Client: What is the target?

Consultant: It is a gamma-glutamylcyclotransferase from the fungal order Pleosporales, possibly just one domain of the protein.

Client: Here is its sequence: MSQTPLIPPPQPGTLYFGYGSNLWLHQMAQRCPTSSYLGVARLGNYTWQINTRGYANVVPSPSTNSSSSTTTTSEPHNYSNEVYGLVYSLLPSDEQHLDINEGVPIAYVKAHLRCEFWPGTLEDRVNASEPAPESREMLVYIDHKRTSPGKPREEYVYRMNEGIRDAVALGVPEGESEPF

And here is the starting design, a 94-residue minibinder: GDTRLIKVKGGDLDDETLKEAVKAELDTDDVIELNPGDLTETDPETGITTSYIIVVLKDPDDPDNPDKDEIYVLRKDRDENGVTTLYLRDLPPQ

This is the structural model for those sequences.
């Protein structure tokens, strides 16, 4: 019996977790033309902000004394410790150009963080109220230098709102992605 | 973000020339820091080689405060004749 060579599965590109204006599908397609939308994800233990440069960032959430579940539907702070966003595959050329657009390593740096993941397609809204079926390590761009909250730049408001609209349509919870 | 074309005649592109071009285009007295990126690409149809520089504008009154930084991407296209064209664009962060 001869041993048939295994055909490895096609390598997916880098899994990229977007939480800023790259939620806007149009913008993401322009920046990363070979990228593909893969679904919705949640990054735990981080807080979303507009930083002092006026752009989106995620910062580690502060520790609390409470060890009980603080996640209730009536308490907004429960969602301030999690960040929802969209997941894209990036081929190497997409990632190289995205690194430039994110000013790596001067403006943002690359991190690989574990996110809860709801696979999906552009045609089907995911249901993020259900437990995520997967947990995957994903590329996340983070600004470690500008971690204080600020106000969004005027031009960014439009791009971020378009991104929020797309993300909500795909299943990101609306209370986590309020328009500006 | 906005893309601005900065035309630079000739092939002399030392750091001082690049900083002065950026200062003039942005009409700023800020201190300019140039951080070349690693990506270089050549378009096989045109022969144009493109590279990128992350440009940081620092507030001259508070240059060690990263909250004051403005950050741009400078794209540098060099044709087969050695002529360089610069494009300055807002960095489209997150």
């Amino acid at each position: 019996m001869s041993q048939t060579p295994l055909i490895p599965p096609p390598q997916p590109g880098t899994l990229y977790f977007g939480y800023g204006s790259n939620l806007w599908l149009h913008q993401m397609a322009q920046r990363c033309p070979t990228s593909s939308y893969l679904g919705v994800a949640r990054l735990g233990n981080y807080t979303w902000q507009i930083n002092t440069r006026g752009y989106a960032n995620v910062v580690p959430s502060p520790s609390t004394n409470s060890s009980s579940s603080t996640t209730t539907t009536s308490e907004p702070h429960n969602y301030s410790n999690e960040v929802y966003g969209l997941v894209y595959s990036l081929l190497p050329s997409d990632e190289q150009h995205l690194d430039i657009n994110e000013g790596v390593p001067i403006a943002y740096v690359k991190a690989h963080l574990r996110c809860e993941f709801w696979p999906g397609t552009l045609e089907d809204r995911v249901n993020a109220s259900e437990p995520a079926p997967e947990s995957r390590e994903m590329l996340v761009y983070i600004d470690h230098k500008r971690t204080s909250p600020g106000k969004p730049r005027e031009e960014y408001v439009y791009r971020m709102n378009e991104g929020i609209r797309d993300a909500v349509a795909l299943g990101v919870p609306e209370g986590e992605s309020e328009p500006f | 973000g906005d893309t601005r074309l900065i035309k630079v005649k000739g092939g002399d592109l030392d750091d001082e020339t690049l900083k002065e071009a950026v200062k003039a285009e942005l009409d700023t007295d800020d201190v300019i820091e140039l951080n070349p990126g690693d990506l270089t690409e050549t378009d096989p149809e045109t022969g144009i080689t493109t590279s990128y520089i992350i440009v940081v504008l620092k507030d001259p009154d508070d240059p060690d405060n990263p909250d004051k930084d403005e950050i741009y991407v400078l794209r540098k296209d060099r044709d087969e004749n050695g002529v360089t064209t610069l494009y300055l664009r807002d960095l489209p962060p997150q």

What is the site like?

Consultant: The target offers a helix carrying Gln96, His97, Ile100 and Glu102, followed by a loop with Gly103, Ile106 and Ala107. Tyrosines 19, 55, 108 and 156 meet the binder's C-terminal tail, and arginines 31, 53, 146 and 153 add positive charge. All the structures and binding effects here come from computation, not measurement. I compare each variant with the template, meaning the best design so far.

Client: Describe the binding consequence of the I71K variant.

Consultant: Decline, and the predicted drop is large. The binder's Ile71, on strand 5, rests against the target's Arg53 and Ala107. With lysine, no reliable bound arrangement emerges. A positive charge beside Arg53 is a plausible cause.

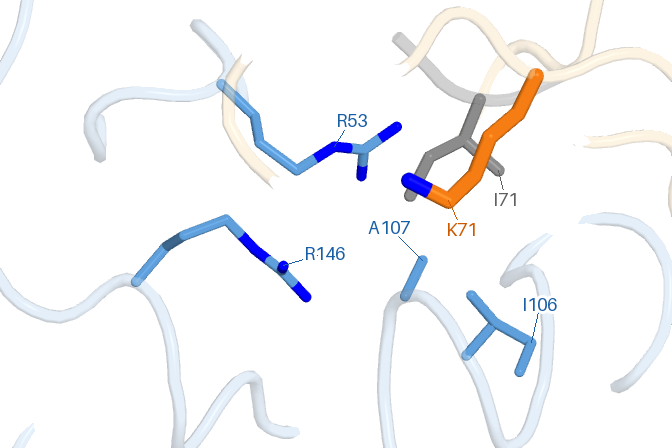
I71K near the target's Arg53, Ile106, Ala107 and Arg146, with the old side chain gray, the new one orange and target residues blue. Throughout, dashed lines are the polar contacts of just the one model drawn; the text goes by what most predictions agree on, which may be fewer bonds.

Client: What happens to binding if we go with T84I?

Consultant: Nothing really; it's predicted to be roughly unchanged. Neither threonine nor isoleucine at this strand 6 position keeps contact with the target. The binder's Gln94 gains a hydrogen bond to the target's Glu102, with no evident benefit.

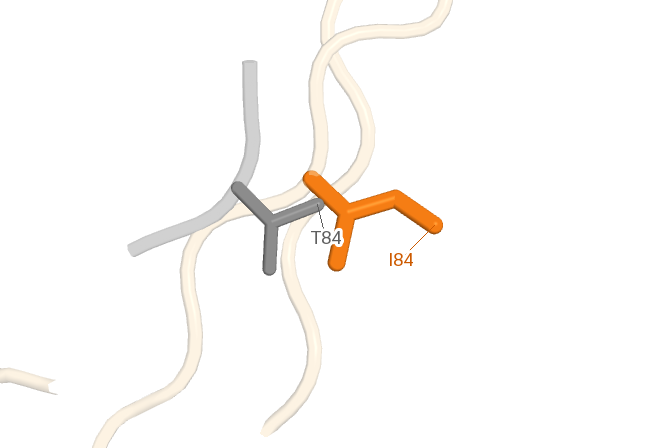
T84I, with no target residue close enough to draw.

Client: Does the N35L variant still hold onto the target as well as before?

Consultant: No, it is predicted to hold on far less well. The binder's Asn35, on strand 2, lies against the target's Ile106, and so does leucine, so the contacts don't explain the drop. Perhaps the position needs a polar side chain despite its hydrophobic neighbor.

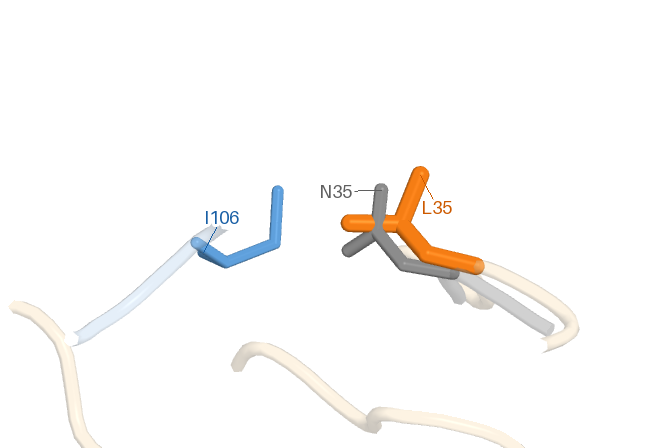
N35L beside the target's Ile106.

Client: I only have budget for variants that improve binding. Does Q94V qualify?

Consultant: It doesn't; predicted binding is flat. At the binder's C-terminus, valine loses glutamine's side-chain hydrogen bonds to the target's Tyr19 and the backbone of Tyr141. It still nestles against Ala56, Glu102 and Tyr108, and its backbone still bonds to Ser21, Glu102 and Tyr156. That suggests the backbone does much of the anchoring.

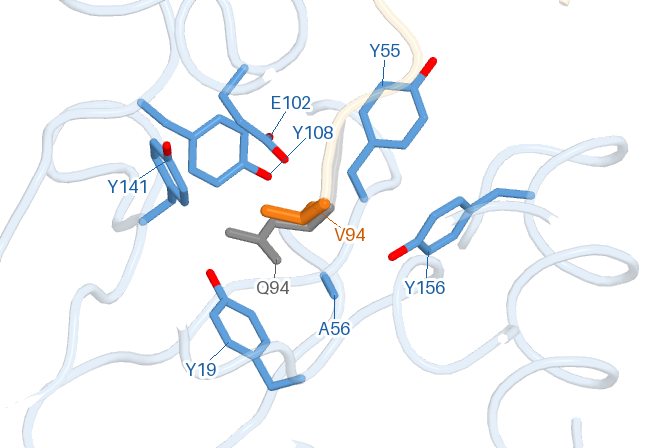
Q94V among the target's Tyr19, Ala56, Glu102, Tyr108, Tyr141 and Tyr156.

Client: If I71T were made, would you call the result a stronger or weaker binder?

Consultant: Weaker, by prediction. Where the binder's isoleucine leans on the target's Arg53 and Ala107, threonine only grazes Arg53. It branches like isoleucine but is smaller and more polar, so it probably covers too little of that surface.

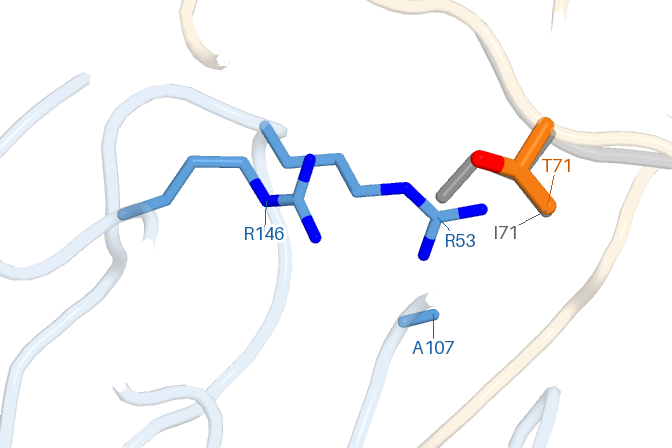
I71T near the target's Arg53, Ala107 and Arg146.

Client: Should L39H go into the affinity-maturation round?

Consultant: Optional; predicted binding seems unaffected. The binder's Leu39 reaches from a loop across the target's Gln96, His97 and Ile100. Histidine meets only Gln96 but adds a hydrogen bond to it, which may offset the lost packing. Elsewhere, the binder's Pro66 loses its backbone bond to the target's Arg146.

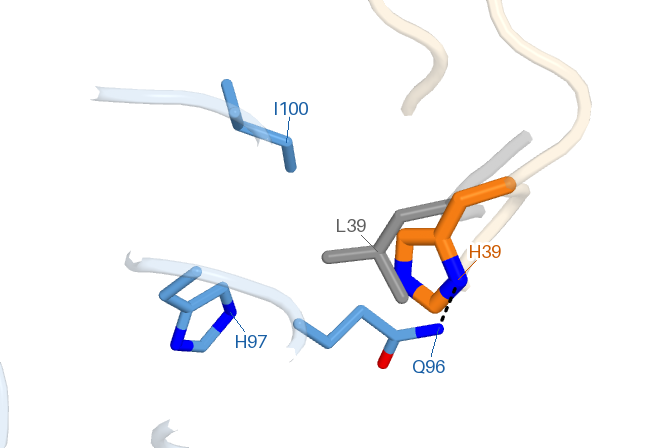
L39H beside the target's Gln96, His97 and Ile100.

Client: What does G37S do to binding?

Consultant: Improvement, as modelled. The binder's Gly37, in a loop, has no lasting contact with the target, while serine just brushes the target's Ile100. The binder's Gln94 gains a hydrogen bond to the target's Glu102, and its Leu39 leaves His97. That bond also appears with T84I without helping, so the contacts explain little. Serine may steady the loop, being less flexible than glycine. G37S joins the template.

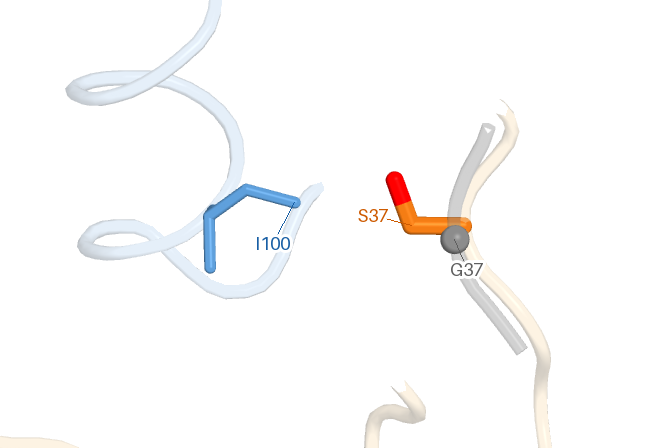
G37S near the target's Ile100.

Client: What happens to binding with V8K?

Consultant: It is expected to stay about level. This binder loop position makes no sustained contact as valine or lysine, so the new charge has no apparent partner on the target. Hydrogen bonds shift around the binder's Gln94, to no net effect.

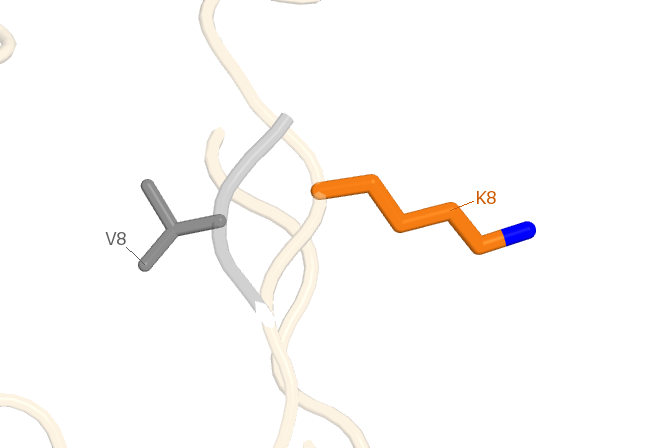
V8K, with no target residue near enough to show.

Client: Does the L39S variant hold on as well as the template?

Consultant: No, its predicted hold is weaker. In this template, the binder's Leu39 sits against the target's Gln96 and Ile100, which serine scarcely reaches. The binder's Gln94 also loses its hydrogen bond to the target's Glu102. Since histidine is tolerated at 39, reach probably matters more than hydrophobicity.

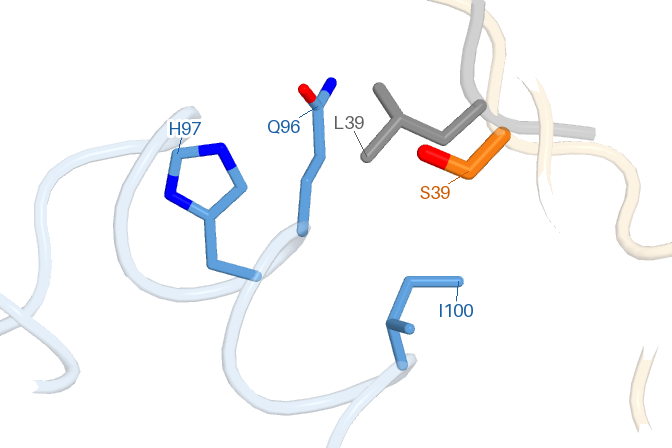
L39S near the target's Gln96, His97 and Ile100.

Client: My budget covers only gains in binding. Does P92E qualify?

Consultant: It qualifies; predicted binding goes up. In the binder's tail, Pro92 makes backbone hydrogen bonds to the target's Arg31 and Asn101. Glutamate keeps only the Arg31 bond and sits near the target's Glu155, an unfavorable pairing of like charges.

The neighbors shift, though. The binder's Leu91 and Pro93 gain backbone bonds to the target's Tyr55 and Arg159, respectively. Meanwhile its Gln94 settles against the target's Glu102 but lets go of Ser21, and its Leu39 leaves Ile100. I infer that removing proline's rigid ring lets the tail fit better. The template now carries G37S and P92E.

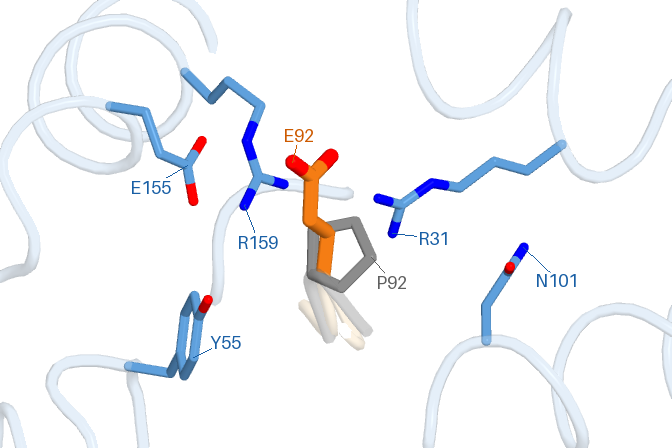
P92E among the target's Arg31, Tyr55, Asn101, Glu155 and Arg159.

Client: Would E92Q make a stronger or weaker binder?

Consultant: Neither; the prediction is comparable. Glutamine keeps the backbone bond to the target's Arg31 and replaces the like-charge pairing with a hydrogen bond and packing at Glu155. That tidier chemistry brings no gain, which suggests that losing proline matters more at binder position 92 than the charge of its replacement.

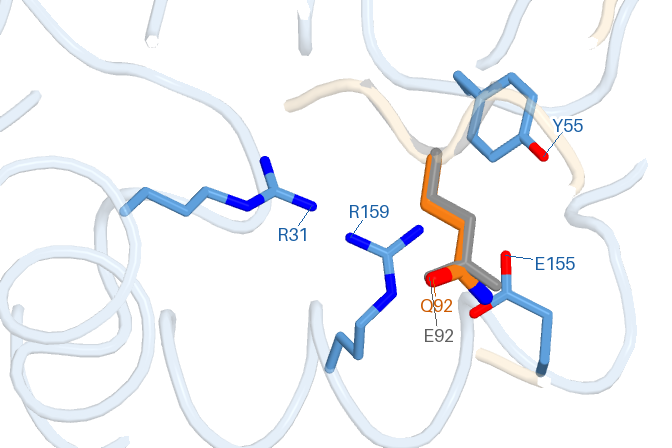
E92Q near the target's Arg31, Tyr55, Glu155 and Arg159.

Client: Should P93F go into affinity maturation?

Consultant: No; in the predictions it undermines binding. The binder's Pro93 tucks against the target's Tyr55, Glu102 and Tyr108, with a backbone bond to Arg159. Phenylalanine keeps these, reaches Arg53 and Ala107, and adds a backbone bond to Ser21.

Other contacts shift too, and some are lost: the binder's Asp69 salt bridge to the target's Arg146, its Arg89 hydrogen bond to Asn101, and its Ile54 packing against Gly103. The large ring may gain local contact by nudging the rest of the binder out of place.

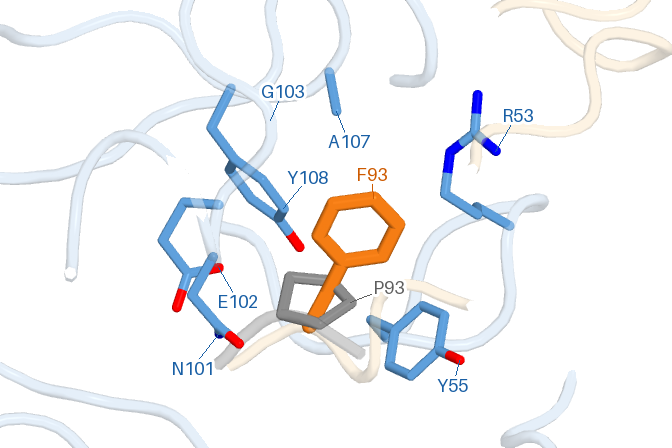
P93F among the target's Arg53, Tyr55, Glu102, Ala107 and Tyr108.

Client: Give me a verdict on the binding consequence of I54Y.

Consultant: None, as predicted. The binder's Ile54, on strand 4, covers the target's Gly103 and Ile106. Tyrosine extends that to Ile100 and Val104 and hydrogen-bonds to the backbone of Asp99 and Val104. However, the binder's Ile71 loses the target's Ala107. There seems to be room for a ring, but no net reward.

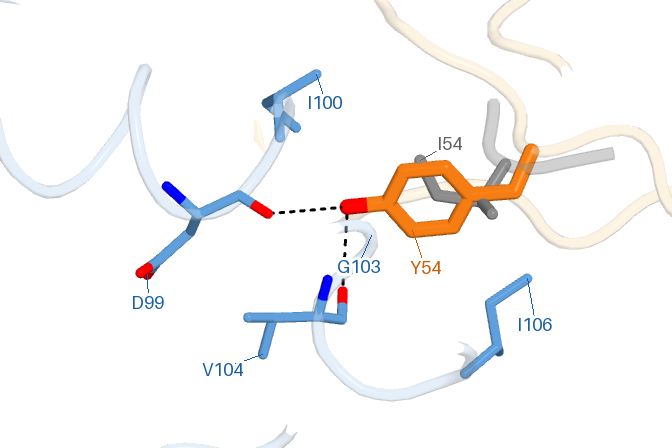
I54Y beside the target's Asp99, Ile100, Gly103, Val104 and Ile106.

Client: And if we go with I71H, what happens to binding?

Consultant: Very little, by prediction. Histidine gives up isoleucine's contact with the target's Ala107 but stays against Arg53. Considering lysine and threonine too, binder position 71 appears to need enough bulk to cover Arg53 without a full positive charge. Histidine, usually mostly neutral, would fit.

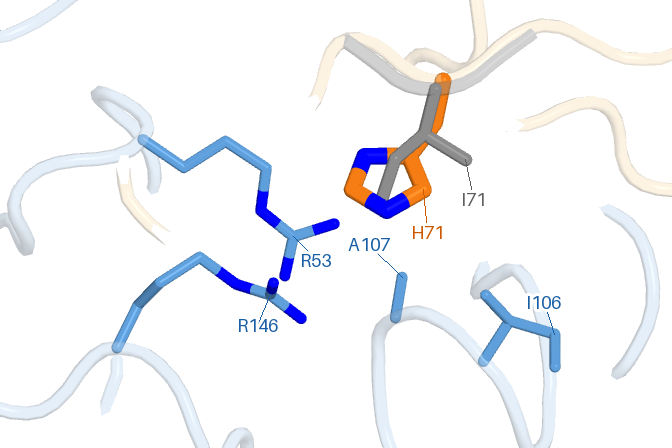
I71H near the target's Arg53, Ile106, Ala107 and Arg146.

Client: Does the N35H variant hold onto the target as well as before?

Consultant: Yes, just as well in the model. Histidine lies against the target's Ile106 as asparagine does. Elsewhere, the binder's Leu39 regains the target's Ile100 and its Pro66 loses the bond to Arg146. All the residues tried at 35 touch Ile106, yet only leucine fares badly, which supports a preference for polarity.

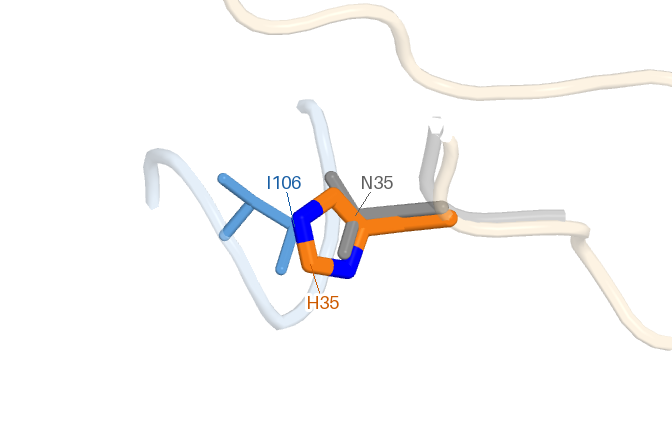
N35H beside the target's Ile106.

Client: If I pay only for better binding, does V8R qualify?

Consultant: It doesn't; computed binding is flat. Like valine and lysine, arginine in this binder loop forms no lasting contact with the target, so even its long reach seems to offer nothing.

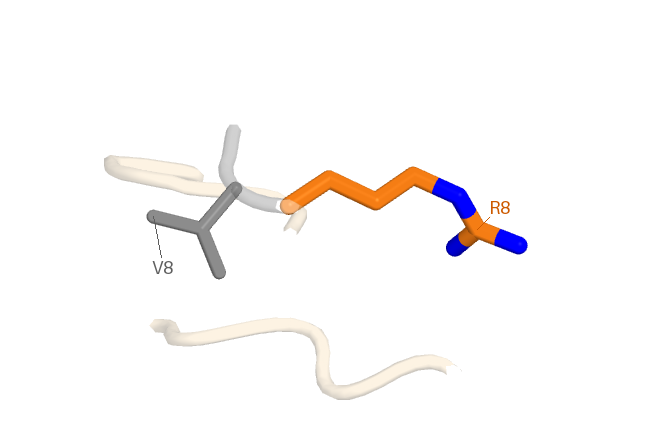
V8R, with no target residue close enough to appear.

Client: With D67N, would you call the binder stronger or weaker?

Consultant: Neither; I expect it to be comparable. In this binder loop, both aspartate and asparagine touch and hydrogen-bond to the target's Thr52. The similar shape and polar group appear sufficient without the charge.

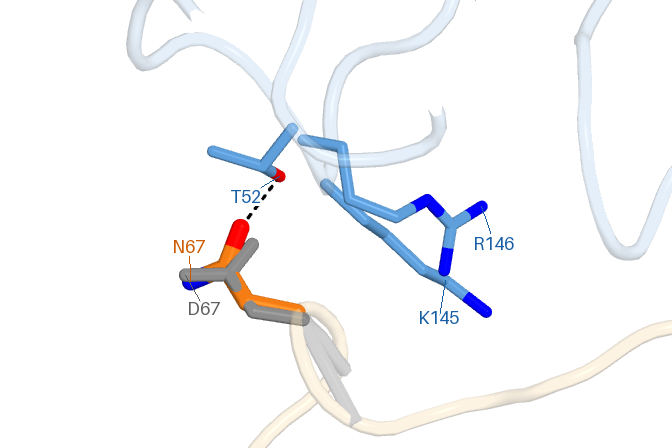
D67N near the target's Thr52, Lys145 and Arg146.

Client: Does E70D belong in the affinity-maturation round?

Consultant: Optional; it leaves predicted binding about where it was. The binder's Glu70, on strand 5, forms a salt bridge with the target's Arg153, while the shorter aspartate makes no lasting contact. The binder's Leu39 regains the target's Ile100. Either the bridge contributes little or its loss is offset.

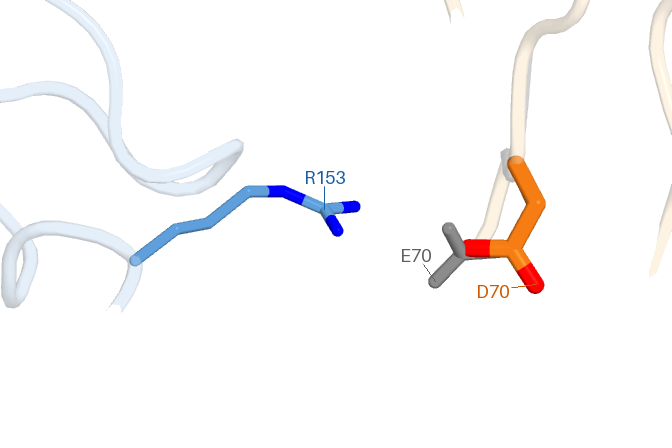
E70D near the target's Arg153.

Client: Which design comes out best overall?

Consultant: The one carrying G37S and P92E. Its modelled interface is confident, and it is predicted to bind better than the start: GDTRLIKVKGGDLDDETLKEAVKAELDTDDVIELNPSDLTETDPETGITTSYIIVVLKDPDDPDNPDKDEIYVLRKDRDENGVTTLYLRDLEPQ

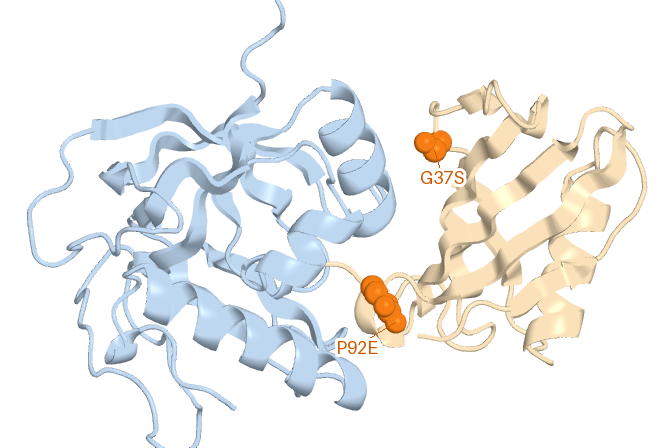
The final complex, with the target pale blue, the binder pale orange and the side chains that differ from the start as orange spheres.

Client: So what does this target want from a binder?

Consultant: The predictions favor a binder tail, residues 91 to 94, that offers backbone hydrogen bonds to the target's Arg31, Tyr55, Glu102, Tyr156 and Arg159. They favor glutamate or glutamine over proline at 92 and compact proline at 93, while 94 accepts glutamine or valine.

On the binder's body, they favor bulky, uncharged isoleucine or histidine at 71 against the target's Arg53, and polar asparagine or histidine at 35 beside Ile106. Position 39 suits leucine or histidine, long enough to reach the target's Gln96, with serine nearby at 37. Isoleucine or tyrosine at 54 covers the target's Gly103 and Ile106. The charge at binder position 67 and the salt bridge from 70 look dispensable, and the edits at 8 and 84 make no difference.

Above all, the predictions argue against lysine at 71 and leucine at 35. They also disfavor small side chains at 39 or 71, and phenylalanine at 93, where extra contacts come with weaker predicted binding.